# Side-chain replacements in a nanobody against a helical target

The target was a TcdB toxin N-terminal helical domain-containing protein from Escherichia coli.

Target sequence: MSPKDKKLIKILKDEIRTYISLPEKNSRKGIESLKNQASILEKLRADVSPVVQDNISEIISSLHSEYKSLKVEIDKKFM

Starting nanobody: QVQLVESGGGLVQAGGSLRLSCAASGSISIFRSMGWYRQAPGKQRELVATIGITGKLKYADSVKGRFTISRDNAKNTVYLQMNSLKPEDTAVYYCRHLELGDDDFYDYWGQGTQVTVSS

A model of the two together, with the target as the first chain:
């Protein structure tokens, strides 16, 4: 991994810690955290082995699905 | 170096249950995706179940409702409870940990444990 990738990993770990510690994940902060995690993983995926790429792609897909579900929940509350 | 130690495989009659365990040596980390894969003779290895770093669960369609994945982060251990076993579940089951380390992703695989379901 390059120095840039090592920095991205540190940022990703911090974002994951923040998400896990949120008192309410169906919130603006929760959605933003999931989006940030996916964005960082997209950048890292290009620099890993094909087997790890497949796992990262599954994680990204799960993150996208989760934040879309949270967004629907939040939109329903405010309608 | 992280080593994965699998246990709980064996021979069981159809309709029976087995519980697989997989413990990782080394330091404890909350940054692990853990899971189980299986390979039957003459087939490609396939995903059975995974737990993502944030706790998201995923199952193969063929095992939904029968298999339950769980983990104990305090022990770096993942479990697979296999109920209502069928002959088509016969395979070598492999534990996998994908760790988000300090400077890279680390991909760890177990040696595999045989599960045989007799009709």
């Amino acid at each position: 991994m390059s120095p840039k990738d090592k920095k991205l990993i540190k940022i990703l770990k911090d974002e994951i810690r923040t998400y896990i510690s949120l008192p309410e994940k169906n919130s603006r902060k929760g959605i933003e955290s999931l989006k940030n995690q996916a964005s960082i993983l997209e950048k890292l995926r290009a620099d890993v082995s094909p087997v790890v790429q497949d796992n990262i792609s599954e994680i990204i897909s799960s993150l996208h699905s989760e934040y879309k579900s949270l967004k629907v929940e939040i939109d329903k509350k405010f309608m | 170096q992280v080593q994965l130690v699998e246990s709980g495989g064996g021979l069981v009659q159809a309709g029976g249950s087995l519980r697989l365990s997989c413990a990782a040596s080394g330091s404890i980390s909350i940054f692990r995706s853990m899971g189980w894969y299986r390979q039957a003779p003459g087939k490609q290895r396939e995903l059975v179940a995974t737990i993502g770093i944030t706790g998201k669960l995923k199952y193969a369609d063929s095992v939904k409702g029968r298999f339950t994945i769980s983990r104990d982060n305090a022990k770096n251990t993942v479990y697979l409870q296999m109920n209502s076993l069928k002959p088509e579940d016969t395979a070598v089951y492999y534990c996998r940990h994908l760790e988000l380390g300090d400077d890279d992703f680390y991909d760890y695989w177990g040696q595999g444990t045989q599960v045989t379901v007799s009709s």

The site was mostly helical, spanning the target's Ile9 to Ile20 and Val52 to Ser69, along with Met1 and Leu41. Numbering runs sequentially along each chain, without an antibody scheme. All structures and binding effects here were computed, and only experiments could confirm them. Each trial altered the template, meaning the best design up to that point.

## The CDR loops along the helices

Trial 1 combined valine in place of Ile30 in CDR1 with aspartate in place of Gly101 in CDR3, and predicted affinity fell. Ile30 had only grazed the target's Ile20, while Gly101's backbone had hydrogen-bonded to its Lys13. The variant could not be placed reliably, and neither replacement could be blamed individually.

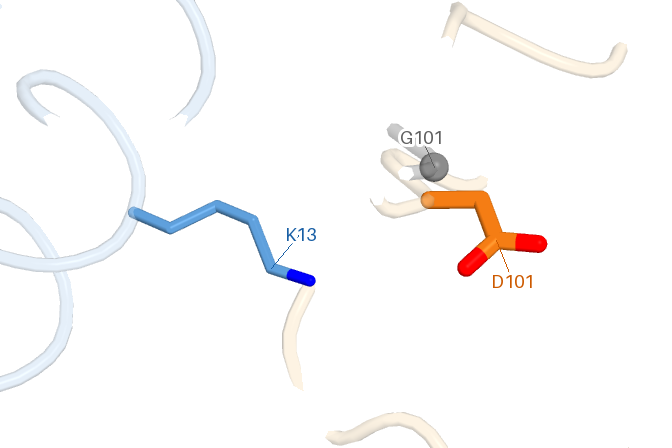
Aspartate in place of Gly101 near the target's Lys13, with the old side chain gray, the new one orange and target residues blue. Each close-up shows one of several predicted models, with close polar atoms joined by dashes; the text goes by what most predictions agree on, which may be fewer bonds.

With proline in place of CDR3's Leu98 in trial 2, predicted affinity fell sharply. Leucine had rested against the target's Asn55 and Ile59, but no dependable binding geometry emerged for proline. Its ring restricts the backbone and removes an amide hydrogen, which may have distorted the loop.

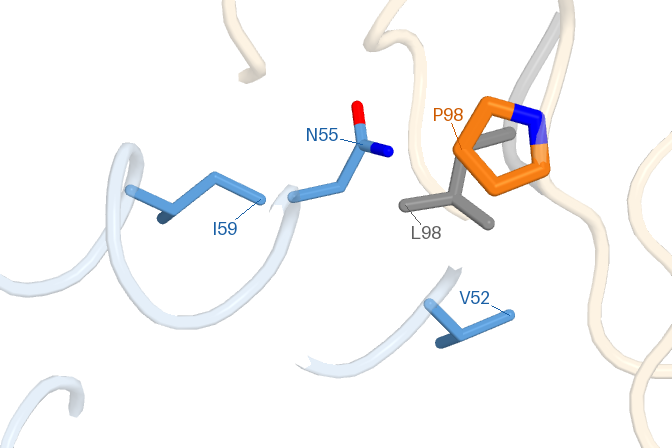
Proline in place of Leu98, laid onto the template's pose by the target's Val52, Asn55 and Ile59.

Trial 3 put tyrosine in place of CDR3's Phe105, and predicted affinity dropped. Phenylalanine had nestled among the target's Met1, Leu41, Leu44, Val52 and Ile56. Tyrosine's position was uncertain, but burying a hydroxyl in such nonpolar surroundings would probably be costly.

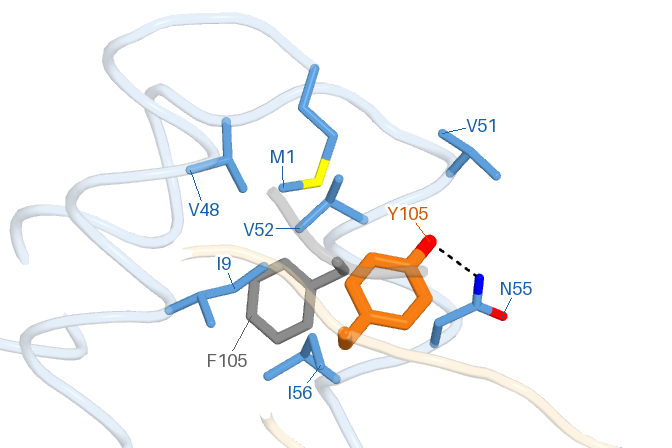
Tyrosine in place of Phe105 near the target's Met1, Val52 and Ile56.

Tryptophan in place of CDR1's Phe31 lowered predicted affinity in trial 4. Phenylalanine had lain against the target's Lys13, Ile16 and Arg17; lysine and arginine both offer nonpolar stems for a ring to cover. The new complex was poorly defined, perhaps because the larger indole did not fit.

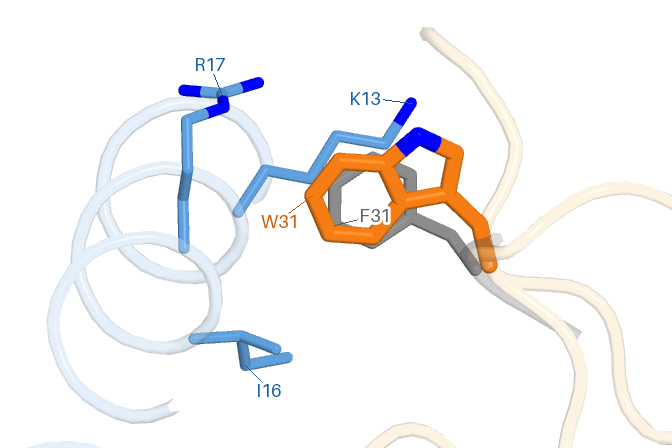
Tryptophan in place of Phe31 by the target's Lys13, Ile16 and Arg17.

In trial 5, glutamate in place of Leu98 reduced predicted affinity and left the binding arrangement unclear. A negative charge would be hard to bury where leucine had met the target's Asn55 and Ile59, and the target's nearby Glu58 may have repelled it.

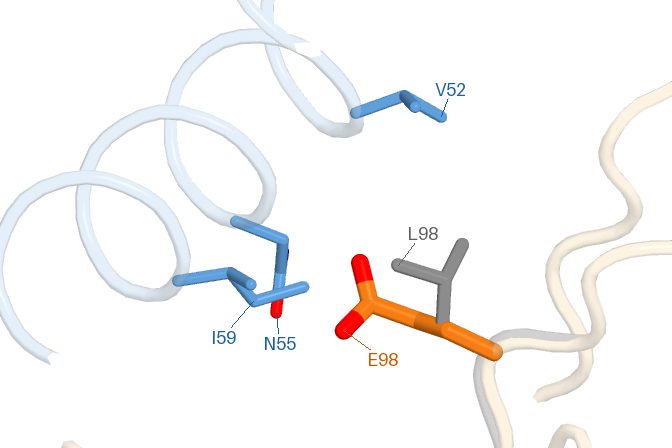
Glutamate in place of Leu98, overlaid on the template's pose near the target's Asn55 and Ile59.

Trial 6 introduced asparagine in place of CDR2's Ile53, and predicted affinity fell steeply. Isoleucine had made a hydrophobic contact with the target's Ile16. No trustworthy placement was found for the variant, whose polar amide was presumably a poor partner for that hydrocarbon surface.

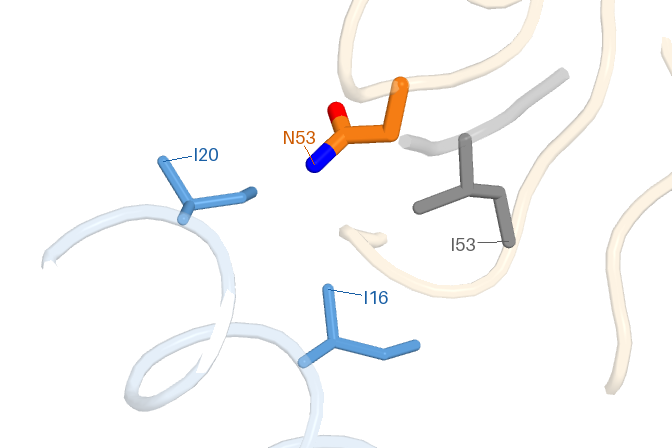
Asparagine in place of Ile53, laid onto the template's pose beside the target's Ile16 and Ile20.

Aspartate in place of Phe31, in trial 7, brought a fall in predicted affinity and an unresolved complex. An acid might seem suited to the target's Lys13 and Arg17, but covering their stems and Ile16 with a ring apparently mattered more than matching their charge.

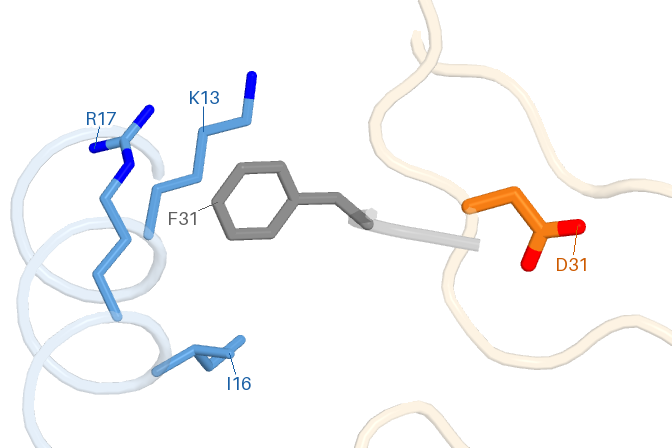
Aspartate in place of Phe31, overlaid on the template's pose by the target's Lys13, Ile16 and Arg17.

## CDR3 near the target's N-terminus

Trial 8 placed phenylalanine in place of Asp104, and predicted affinity held about level. Aspartate had touched the target's Met1, whereas the ring leaned on its Val52. The nanobody's Lys56 also gained a hydrogen bond to the target's Ser69, and Phe105 reached Ile59, without net benefit. The starting design remained the template.

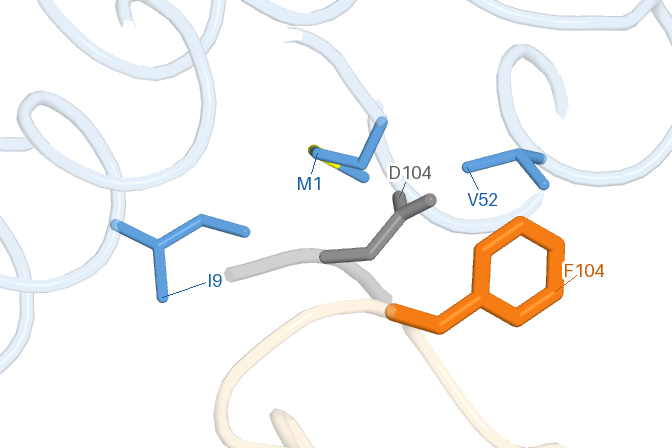
Phenylalanine in place of Asp104 near the target's Met1, Ile9 and Val52.

With threonine in place of Asp104 in trial 9, predicted affinity rose. Threonine kept the contact with the target's Met1. The nanobody's framework Tyr37 gained a hydrogen bond to the target's Glu58, and Phe105 traded the target's Leu44 for Ile59. Since phenylalanine had also removed the charge, threonine's compactness may have helped the loop settle. This became the template.

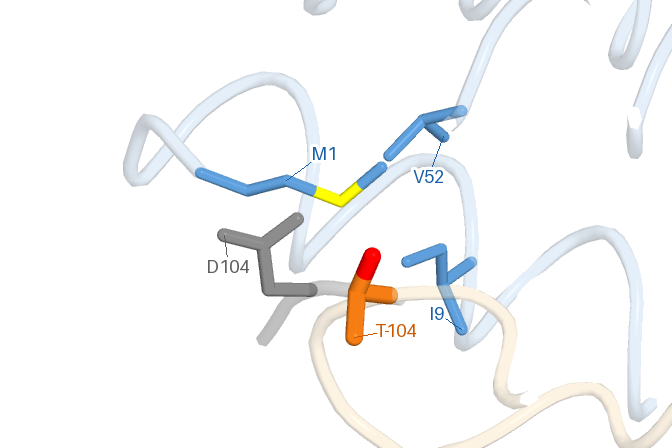
Threonine in place of Asp104 near the target's Met1, Ile9 and Val52.

## Around the target's Lys13 and Glu66

Trial 10 paired isoleucine in place of Phe31 with valine in place of Gly101, and predicted affinity plunged. In the template, Phe31 covered the target's Lys13, Ile16 and Arg17, while Gly101 only brushed Ile9 and Lys13. The variant had no reliable orientation. Losing the flat ring, losing glycine's flexibility, or both could have been responsible.

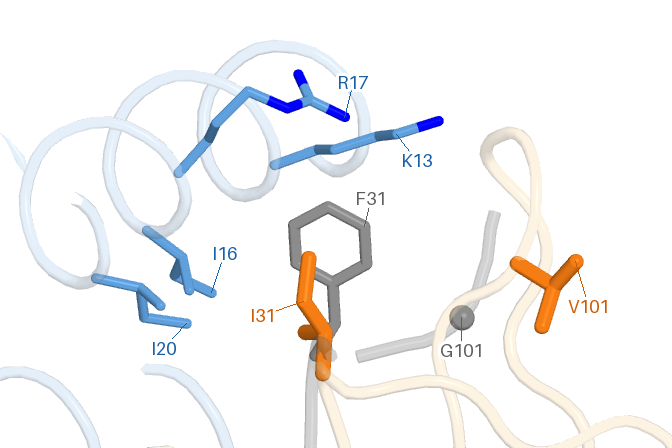
Isoleucine in place of Phe31 and valine in place of Gly101, with the target's Lys13, Ile16 and Arg17.

Arginine in place of CDR2's Lys56 lowered predicted affinity in trial 11. The template's lysine had lain against the target's Glu66 and hydrogen-bonded to Ser69. Arginine kept the former contact but lost the bond, suggesting that the shape of the charged tip mattered.

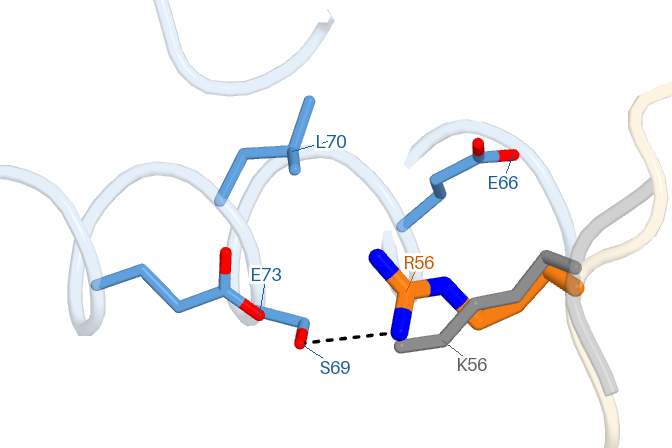
Arginine in place of Lys56 beside the target's Glu66 and Ser69.

Trial 12 used asparagine in place of both Phe31 and CDR3's Leu100, and predicted affinity fell heavily. Together they had covered the target's Ile9, Leu12, Lys13, Ile16 and Arg17; without them, the complex could not be modelled with confidence. Small amides probably shielded this stretch poorly, though their separate effects were unknown.

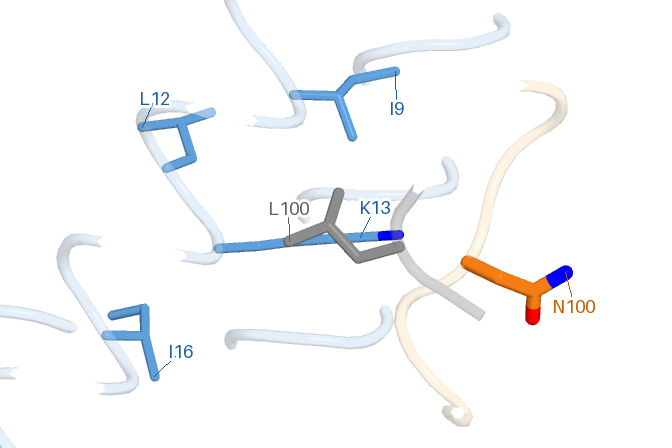
Asparagine in place of Leu100 by the target's Ile9, Leu12, Lys13 and Ile16.

## CDR3 around the target's Asn55

Glutamine in place of Glu99 and glycine in place of Asp107 together raised predicted affinity in trial 13. Before and after, position 99 had no lasting target contact and position 107 merely skimmed the target's Asn55. The nanobody's Leu98 switched from the target's Ile59 to Glu58, and Phe105 regained Leu44. Reduced negative charge or a freer backbone might have helped, but neither replacement was isolated. Both were carried forward.

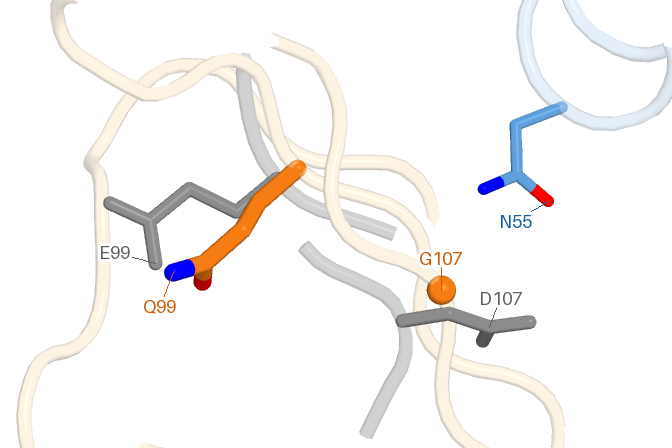
Glutamine in place of Glu99 and glycine in place of Asp107, with the target's Asn55.

Trial 14 tested phenylalanine in place of Tyr106, leaving predicted affinity essentially unchanged. Either ring made only glancing contact with the target's Asn55, so the hydroxyl seemed dispensable. The target's Ile9 exchanged the nanobody's Leu100 for Phe105 as its partner. The template kept tyrosine.

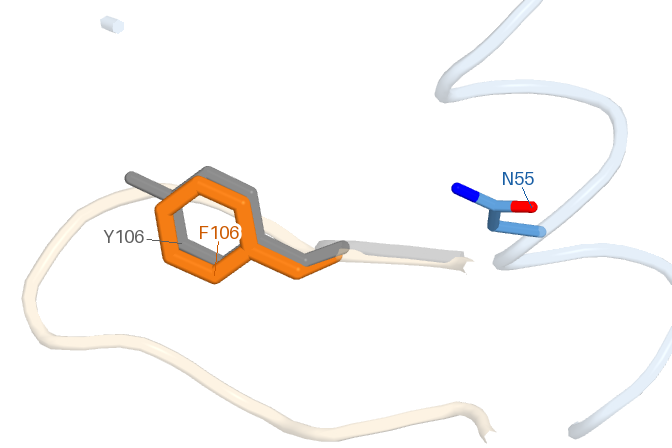
Phenylalanine in place of Tyr106 near the target's Asn55.

Predicted affinity also stayed about the same with isoleucine in place of Leu98 in trial 15. Isoleucine preserved leucine's contacts with the target's Asn55 and Glu58 and added Ile59, while Phe105's backbone gained a hydrogen bond to Asn55. These additions brought no clear advantage, and leucine stayed.

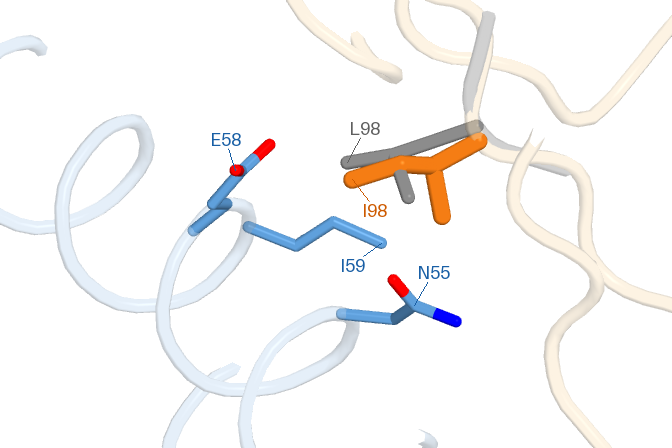
Isoleucine in place of Leu98 by the target's Asn55, Glu58 and Ile59.

Trial 16 put asparagine in place of Leu98, and predicted affinity rose. Where leucine had simply rested on the target's Asn55 and Glu58, asparagine hydrogen-bonded to Asn55's backbone and to Glu58, and also lay against Asn55 and Ile59. This apparently outweighed the loss of contact between the nanobody's Asp103 and the target's Lys6, and between Phe105 and Leu44. Unlike glutamate, a neutral amide can donate hydrogen bonds to those oxygens. The variant became the template.

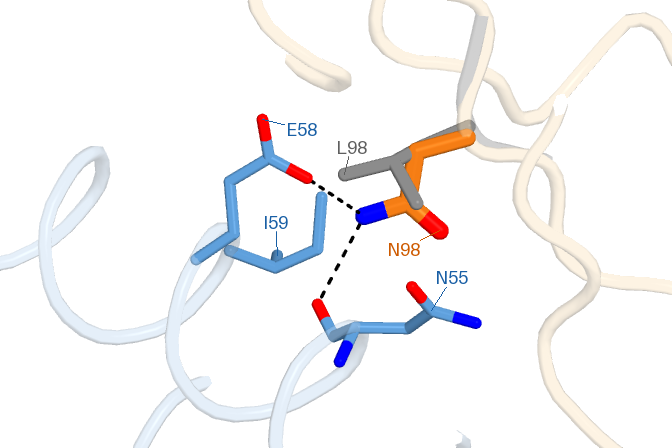
Asparagine in place of Leu98 by the target's Asn55, Glu58 and Ile59.

With serine in place of Gly107 in trial 17, predicted affinity fell sharply. Both residues scarcely reached the target's Asn55, and the nanobody's Asp103 even regained the target's Lys6, so contacts did not explain the drop. The loop may have favored a backbone shape easier for glycine, which was retained.

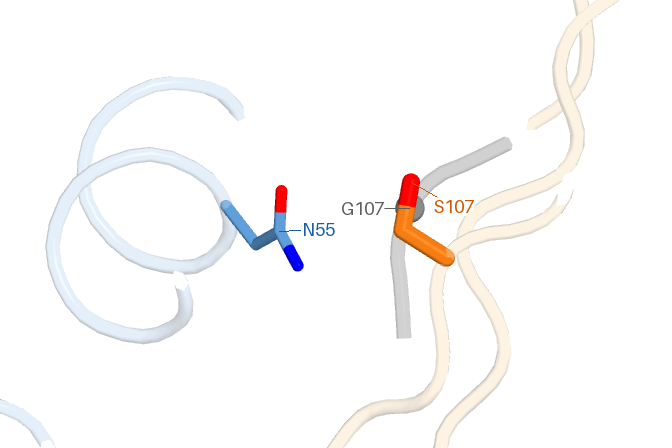
Serine in place of Gly107 near the target's Asn55.

## The overall interface

The best design came from trial 16 and carried Asn98, Gln99, Thr104 and Gly107, all in CDR3. Its predicted affinity was far above the start's, and its interface was confidently modelled.

Final nanobody: QVQLVESGGGLVQAGGSLRLSCAASGSISIFRSMGWYRQAPGKQRELVATIGITGKLKYADSVKGRFTISRDNAKNTVYLQMNSLKPEDTAVYYCRHNQLGDDTFYGYWGQGTQVTVSS

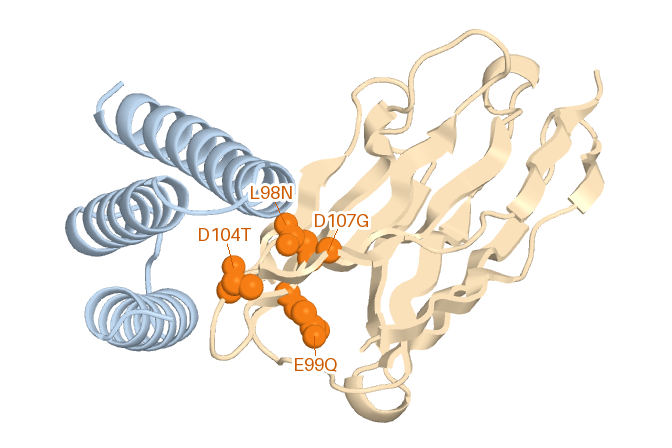
The final complex, with the target pale blue, the nanobody pale orange and side chains differing from the start as orange spheres.

The predictions favored hydrophobic cover for the target's Ile9 to Arg17, supplied by the nanobody's Phe31, Ile53 and Leu100, with Asp102 forming a salt bridge to Lys13. They also favored an unsubstituted phenyl ring at position 105, against the target's Leu41, Ile56 and Ile59.

Around the target's Asn55 and Glu58, the models preferred hydrogen-bond donors: a small neutral amide at position 98, supported by Arg96 and Tyr37. The nanobody's Thr54 and Lys56 met the target's Glu66, with lysine preferred to arginine. Threonine suited position 104, and glycine suited 107.

The predictions argued against tryptophan or aspartate at 31, a polar amide at 53, proline or glutamate at 98, a hydroxyl on the ring at 105 and serine at 107. Replacing Gly101 was also unfavorable, though it was only tested alongside other replacements.